Editing an antibody Fv against a Microbacterium acylphosphatase

The target is an acylphosphatase from Microbacterium, a member of a family of small enzymes that hydrolyse acyl phosphates.

Target sequence: MRRVRVVVEGVVQGVGFRWSTARQAERRDVVGWVRNAGADRVEAELEGGSDAVDAVVDWMRQGPTGSRVDDIAIEEIAPTGATAFELRPSV

Starting heavy-chain (VH) and light-chain (VL) sequences: VH: QVQLQESGPGLVQPSQSLSITCTVSGFPSKRSEDHWVRQSPGKGLEWLGVILLRGITIYNAAFISRLSISKDNSKSQVFFKMNSLQTNDTAIYFCVRLEFSGERTRYWGQGTLVTVSA VL: DVLMTQTPLSLPVSLGDQASISCRSSQTLLESDGDNEIEWYLQKPGQSPKLLIYKVSNRYSGVPDRFSGSGSGTDFTLKISRVEAADLGVYYCFQDNFTTLTFGGGTKLEIK

Structure prediction before any mutation:
Amino acid sequence: MRRVRVVVEGVVQGVGFRWSTARQAERRDVVGWVRNAGADRVEAELEGGSDAVDAVVDWMRQGPTGSRVDDIAIEEIAPTGATAFELRPSV
Amino acid sequence: QVQLQESGPGLVQPSQSLSITCTVSGFPSKRSEDHWVRQSPGKGLEWLGVILLRGITIYNAAFISRLSISKDNSKSQVFFKMNSLQTNDTAIYFCVRLEFSGERTRYWGQGTLVTVSA
Amino acid sequence: DVLMTQTPLSLPVSLGDQASISCRSSQTLLESDGDNEIEWYLQKPGQSPKLLIYKVSNRYSGVPDRFSGSGSGTDFTLKISRVEAADLGVYYCFQDNFTTLTFGGGTKLEIK
Repeated sequence: MRRVRVVVEGVVQGVGFRWSTARQAERRDVVGWVRNAGADRVEAELEGGSDAVDAVVDWMRQGPTGSRVDDIAIEEIAPTGATAFELRPSV
Repeated sequence: QVQLQESGPGLVQPSQSLSITCTVSGFPSKRSEDHWVRQSPGKGLEWLGVILLRGITIYNAAFISRLSISKDNSKSQVFFKMNSLQTNDTAIYFCVRLEFSGERTRYWGQGTLVTVSA
Repeated sequence: DVLMTQTPLSLPVSLGDQASISCRSSQTLLESDGDNEIEWYLQKPGQSPKLLIYKVSNRYSGVPDRFSGSGSGTDFTLKISRVEAADLGVYYCFQDNFTTLTFGGGTKLEIK
């Protein structure tokens, strides 16, 4: 099990980014959460098999149609044993 | 082998709500999502929305203000509700299950005709 | 939204002909390599649509090898090498980019 913290920055809000991330994660058995942050960021934590986590991160580099990802930051963090993927409130 | 059956009202008056129940039988996979699609002579096939296994929903933007999808896993049922129907909502409505057990497998219901007429 | 434009709208053929159906997206449909979610469906009269091709070029189980899919970027093609009577009906392309999911307008394959 591997867990990462991901922050994407750009035109990434109001374009279905959170919903698309959740669908990608659920298809691959990746758990964690996603949220909007500020005016121009989406933050997530992704936990699962290493290849599955990489696939979701690779998708997040591109983002859904209508988005523009200007920057992505990825940090390895300790797995938490989460059991579901959640949409969290904006911060 | 998964089977899907839609159960809907047939005839609906304008401005009323549409409710359709999709009953899933057989041995469904634990990793799946359930889609709703409609078909009309003027617009062909239109994707309406999806509900994921854990209940997250994604809707077609054109319908999001009046569409609600929910489910009851204990009854193997998926529910579709659309408000404020007009005559151009006349269509055959399908539930479609996508399973993620290796090769992509899609199961389509037979469809249920919904006619919106005064 | 991503629009999927199919051409032609009607494709009259003789049995045994090769048929080619085009689907063009209004935006590039690039995901991670090999993860391009384009599907092709056939709907025969009175039936639900049936999946033929997924992920651009993979034939679904039981689909004859005379069906092939190809394409990239904005341009995708379904080919039928030798049309049979069982192939007649309306063909739809479909894209799933995880935010928008759209069908093409359909192509009716019919006898001249």

The site centres on a helical stretch from W19 to R28, which includes R23, E26 and R27. Around it lie a second helix bearing W59 and Q62, a loop with P64 and T65, and a strand running from F85 to L87. Residues are numbered sequentially along each chain, not by an antibody scheme. Binder residues are marked heavy-chain or light-chain, and all others are the target's. Every structure and every effect on binding here is a computed prediction, not a measurement.

1. Heavy-chain L52→E changes a CDR-H2 leucine that rests against the target's R23. With this edit in place, the binder is predicted to bind worse than the starting design. No reliable pose emerges, so the glutamate's contacts are unknown. An acid beside an arginine looks attractive, but this spot may need a nonpolar surface, and the target's E26 is near enough that it could repel the new charge.

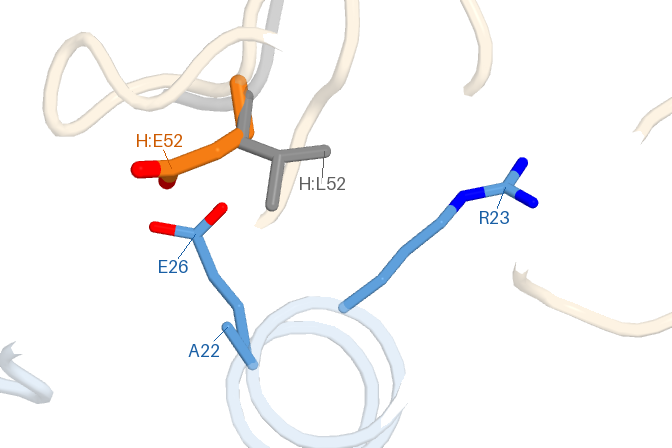
Heavy-chain L52→E laid onto the earlier pose near A22, R23 and E26, with the old side chain gray, the new one orange and target residues blue. Here and below, any dashes link polar atoms that lie close in one sampled model; the description keeps to bonds found in a majority of the models.

2. Light-chain D96→Y replaces a CDR-L3 aspartate that forms salt bridges with R23 and R27. Swap in the tyrosine and the modelled binder ends up far weaker, with no dependable placement on the target. A neutral ring cannot make those salt bridges, and their loss is a likely cause.

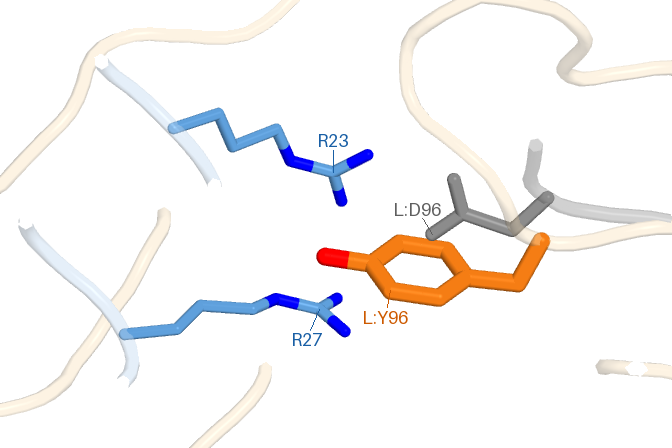
Light-chain D96→Y laid onto the earlier pose, with the target's R23 and R27.

3. Heavy-chain R31→S shortens a CDR-H1 arginine that hydrogen-bonds to the backbone of R27 and lies against D29. Set against the best design so far, the variant is a weaker predicted binder, and its pose is uncertain. Serine probably lacks the reach for this end of the helix, and it has no positive charge to complement D29.

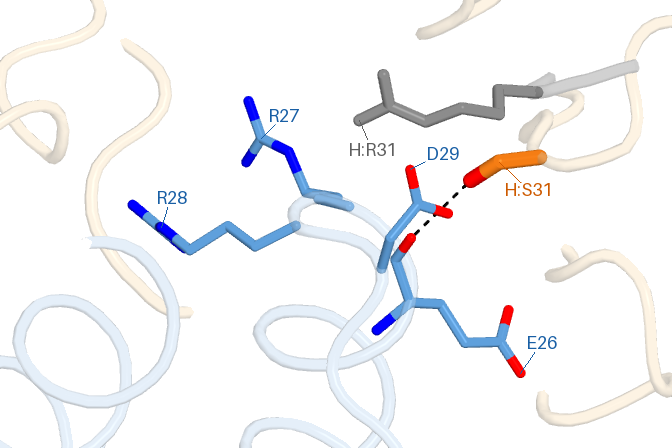
Heavy-chain R31→S with the target's E26, R27, R28 and D29.

4. Light-chain E31→Y alters a CDR-L1 glutamate that only grazes Q24, W59 and Q62. The binder bearing it is expected to engage the target about as tightly as the best design so far, and the edit is not kept. The tyrosine settles against D58 and W59, while heavy-chain R31 loses its bond to the R27 backbone and heavy-chain R106 nears the like-charged R23. The gains and losses may simply cancel.

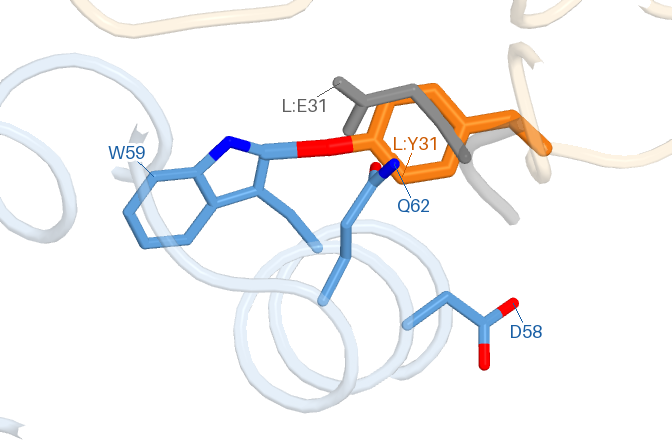
Light-chain E31→Y near the target's D58, W59 and Q62, with the old binder laid onto the new pose.

5. Light-chain D96→E keeps the negative charge that pairs with R23 and R27 but lengthens the side chain by one carbon. As a result, predicted affinity falls sharply, and no trustworthy pose is found. Charge alone seems insufficient here: the carboxylate probably has to sit where the shorter aspartate holds it.

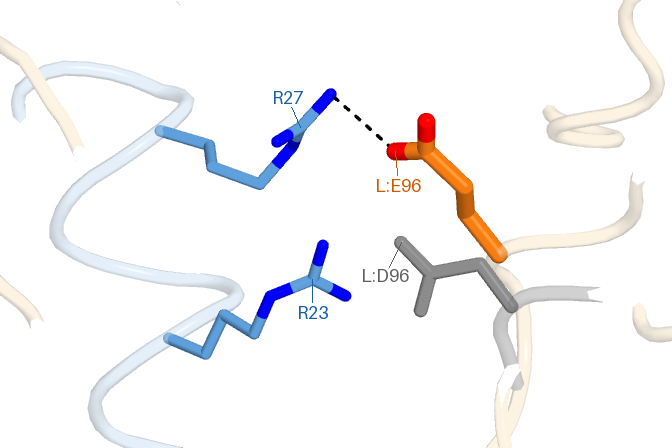
Light-chain D96→E with the target's R23 and R27.

6. Heavy-chain R54→S trims a CDR-H2 arginine that leans on E26 and hydrogen-bonds to it through its own backbone. If tested, this design is expected to come out ahead, and it becomes the best design so far. Serine keeps the backbone bond and adds a side-chain hydrogen bond to E26. Heavy-chain L52 now reaches A22 and light-chain F98 reaches P64, though heavy-chain I56 leaves W19. The arginine makes no salt bridge with E26 in the model, so shedding its bulk may let the loop seat better at little cost.

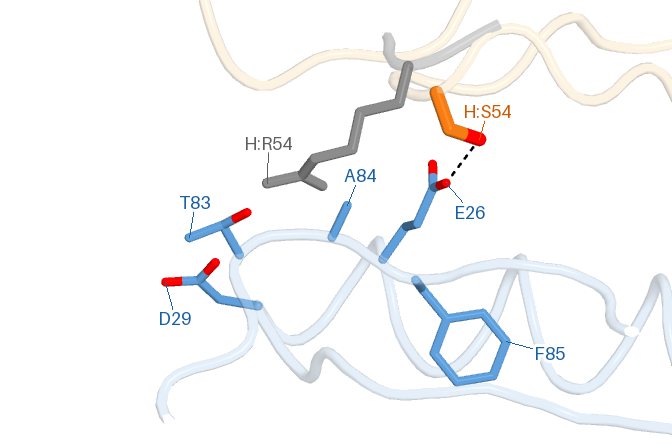
Heavy-chain R54→S with the target's E26, D29, T83, A84 and F85.

7. Light-chain D96→V, made on the design that now carries heavy-chain S54, puts a small branched hydrocarbon in place of the aspartate bridging R23 and R27. With valine there, the binder is predicted to bind far worse, and its position on the target is unresolved. Valine is close to aspartate in size, so a compact side chain without the charge apparently does not suffice.

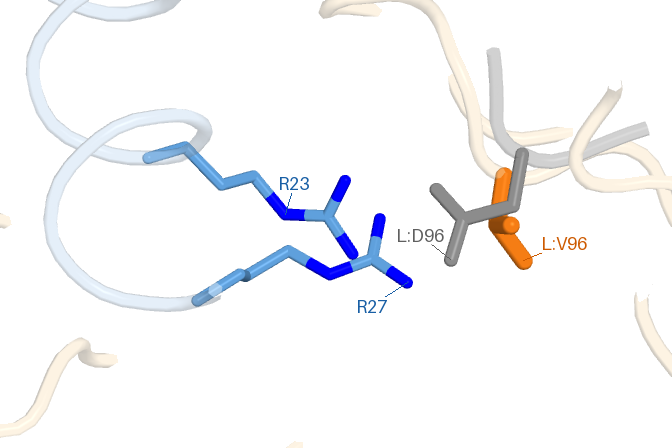
Light-chain D96→V with the target's R23 and R27.

8. Light-chain D96→L exchanges the same salt-bridging aspartate for a nonpolar residue of similar branching. Swap it in and the computed result is a weaker binder. Leucine makes no lasting contact with the target, and light-chain F98 slips off P64. The drop is smaller than for tyrosine, glutamate or valine, perhaps because of that similar shape, but all these variants suggest a need for both aspartate's charge and its geometry.

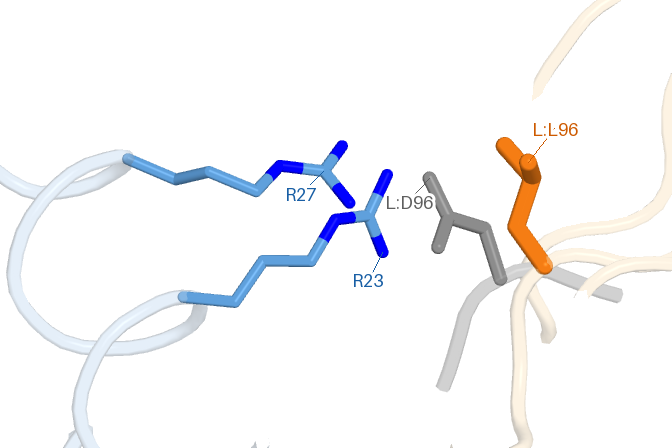
Light-chain D96→L with the target's R23 and R27.

9. Light-chain E37→Y replaces a CDR-L1 glutamate that, in the best design so far, lies against R27 and forms a salt bridge with it. Set against that design, the variant is a far stronger predicted binder and takes its place. Tyrosine hydrogen-bonds to R27. Across the interface, heavy-chain S54 gains a bond to the F85 backbone and heavy-chain I56 meets F85 and E86, while light-chain L30 and F98 let go of Q62 and P64, respectively. The benefit may come from a shift in pose that brings CDR-H2 onto the strand, worth more than the lost salt bridge.

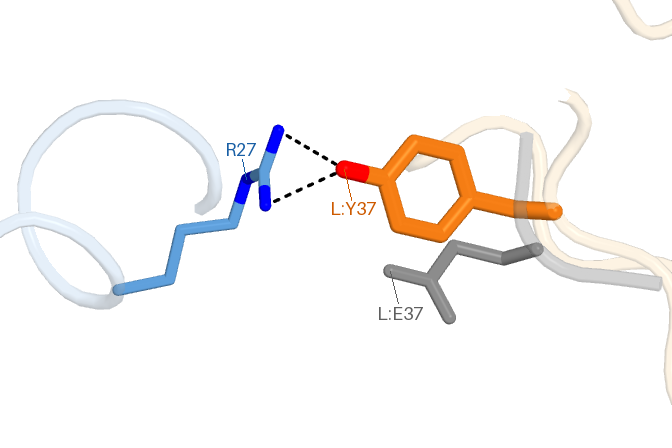
Light-chain E37→Y and the target's R27, with the old binder laid onto the new pose.

10. Heavy-chain F100→Y, on the design carrying heavy-chain S54 and light-chain Y37, adds a hydroxyl to a CDR-H3 ring that rests on R27. The modelled binder engages the target about as tightly as before, so phenylalanine stays. Tyrosine touches E26 as well as R27 but forms no new hydrogen bond, which suggests that the shared ring does the work.

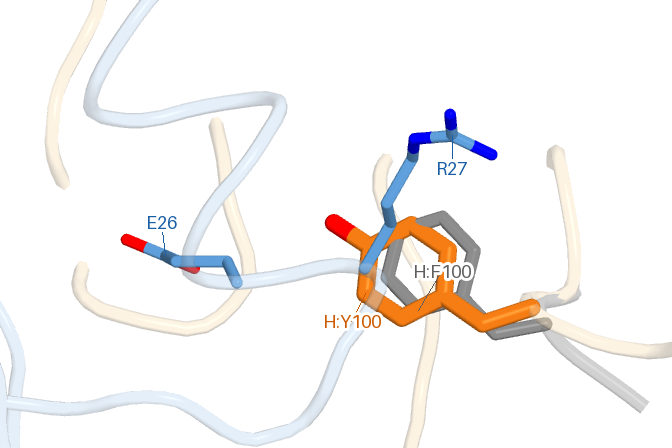
Heavy-chain F100→Y with the target's E26 and R27.

11. Heavy-chain S101→V changes a CDR-H3 serine with no persistent target contact. Predicted affinity holds, and the edit is not carried forward. Valine also stays clear of the target, which probably explains the tolerance. Heavy-chain R104 moves near R23 and heavy-chain S54 loses its bond to F85, at no evident cost.

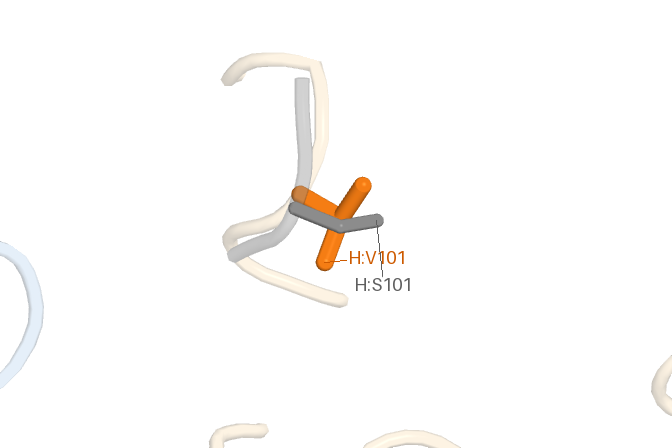
Heavy-chain S101→V, with no target residue close enough to be drawn.

12. Light-chain T99→D puts an acid in place of a CDR-L3 threonine that now hydrogen-bonds to S20. In a test, it would be expected to fall behind the best design so far. Aspartate bonds to the T65 backbone instead, and light-chain E31 gains a hydrogen bond to Q24 and salt bridges with R27 and R28. However, heavy-chain S54 and I56 lose their contacts with F85 and E86. The binder seems to tip away from the strand, and the new polar contacts do not compensate.

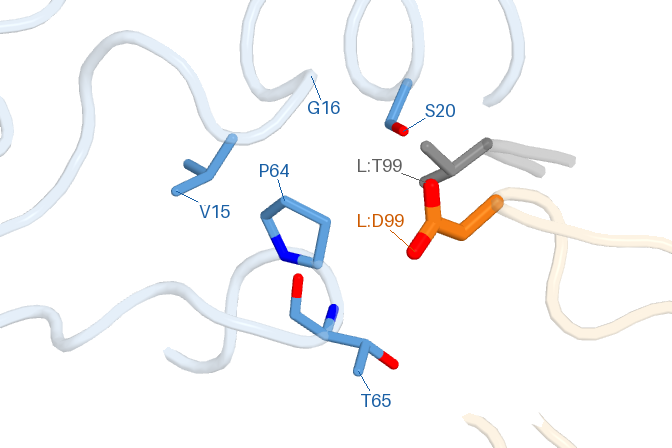
Light-chain T99→D with the target's V15, G16, S20, P64 and T65.

13. Light-chain F98→E replaces a CDR-L3 ring that lies across R23, Q24 and R27, at a position whose backbone hydrogen-bonds to S20. With glutamate in place, the binder is predicted to bind far worse. Yet the new residue forms salt bridges with both arginines and hydrogen bonds with R23 and Q24. Its backbone bond to S20 disappears, as does the bond from light-chain T99. The ring's broad packing and the hold on S20 are probably worth more than extra charge pairs, which must pay for shedding water.

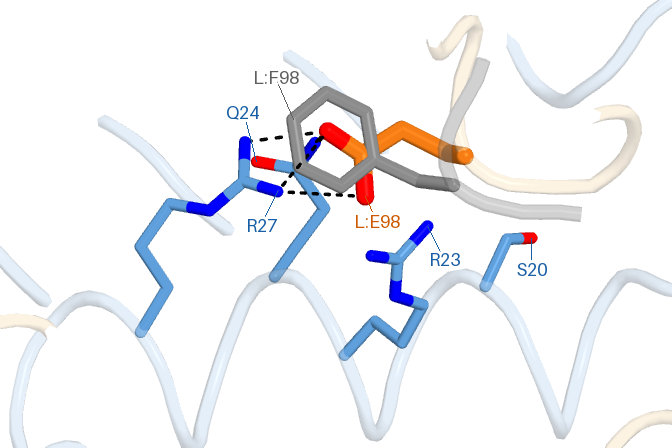
Light-chain F98→E with the target's S20, R23, Q24 and R27.

14. Light-chain L101→I moves the branch point of a CDR-L3 side chain that just brushes R23. Swap it in and predicted binding ends up much the same, so leucine is retained. Isoleucine has no consistent target contact, light-chain F98 eases off R23, and heavy-chain S54 loses its bond to F85. So marginal a position can apparently take either shape.

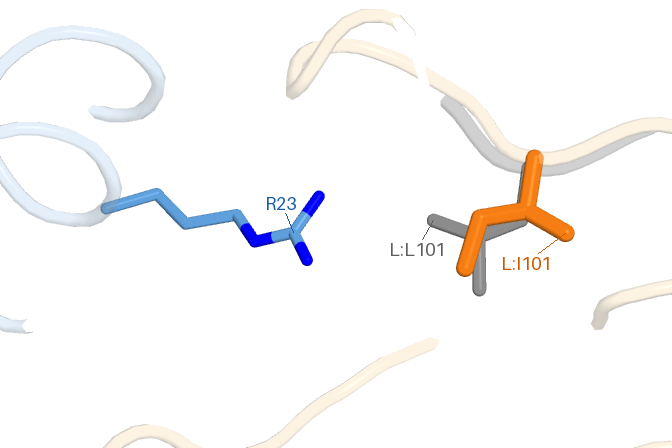
Light-chain L101→I with the target's R23.

15. Heavy-chain S54→A removes the hydroxyl from a serine that hydrogen-bonds to E26 and to the F85 backbone. Set against the best design so far, the variant is an equivalent predicted binder and is not adopted. Alanine keeps only its backbone bond to E26. Light-chain F98 gains contact with W59, while it and light-chain T99 lose their bonds to S20, so those bonds are not indispensable either. This suggests that the earlier gain at heavy-chain position 54 owes more to losing arginine than to adding a hydroxyl.

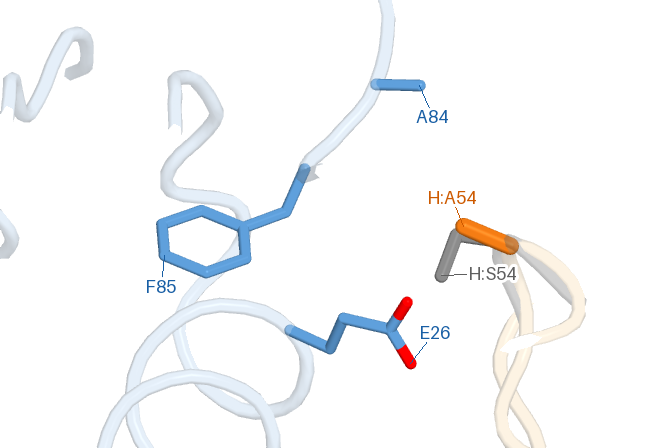
Heavy-chain S54→A with the target's E26, A84 and F85.

16. Heavy-chain L98→P changes a leucine at the base of CDR-H3 that has only a glancing contact with R23. The binder bearing proline is predicted to engage the target less tightly than the best design so far. Proline makes no stable target contact, and heavy-chain R31 no longer rests on D29. These small changes hardly explain the drop, though proline's constrained backbone may distort the loop.

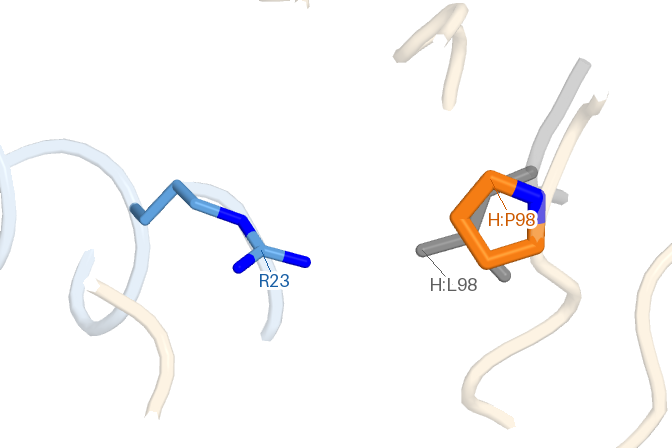
Heavy-chain L98→P with the target's R23.

The best design overall carries heavy-chain R54→S / light-chain E37→Y. It is predicted to bind far better than the starting design, and its interface is modelled with confidence.

Final sequences: VH: QVQLQESGPGLVQPSQSLSITCTVSGFPSKRSEDHWVRQSPGKGLEWLGVILLSGITIYNAAFISRLSISKDNSKSQVFFKMNSLQTNDTAIYFCVRLEFSGERTRYWGQGTLVTVSA VL: DVLMTQTPLSLPVSLGDQASISCRSSQTLLESDGDNYIEWYLQKPGQSPKLLIYKVSNRYSGVPDRFSGSGSGTDFTLKISRVEAADLGVYYCFQDNFTTLTFGGGTKLEIK

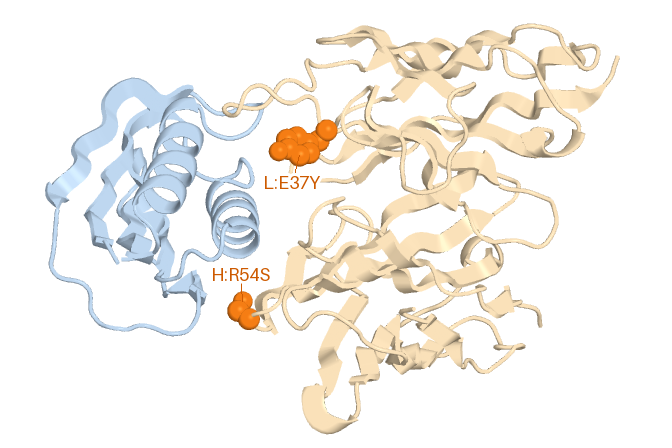
The whole final complex, with the target pale blue, the binder pale orange and the side chains that differ from the start as orange spheres.

The predictions favor a binder that meets R23 and R27 with a mix of well-placed acids and aromatic rings. Light-chain D96 and heavy-chain E33 pair with R23 in the final model, and light-chain D33 pairs with R27 and R28. Of these, only D96 is varied, and it appears to need aspartate specifically. Light-chain F98 supplies a ring across the helix, light-chain Y37 suits R27 better than glutamate does, and heavy-chain position 100 accepts phenylalanine or tyrosine.

Around that centre, the models prefer a long, basic heavy-chain R31 near D29, a nonpolar heavy-chain L52 against the helix, and a small serine or alanine at heavy-chain position 54 beside E26. Heavy-chain I56 and I58 cover W19, with I56 extending onto the strand, and light-chain T99 offers a neutral hydroxyl to S20. They disfavor proline at heavy-chain position 98 and acids at heavy-chain position 52 or light-chain positions 98 and 99. Even on this arginine-rich surface, added negative charge lowers predicted binding at each of those three positions.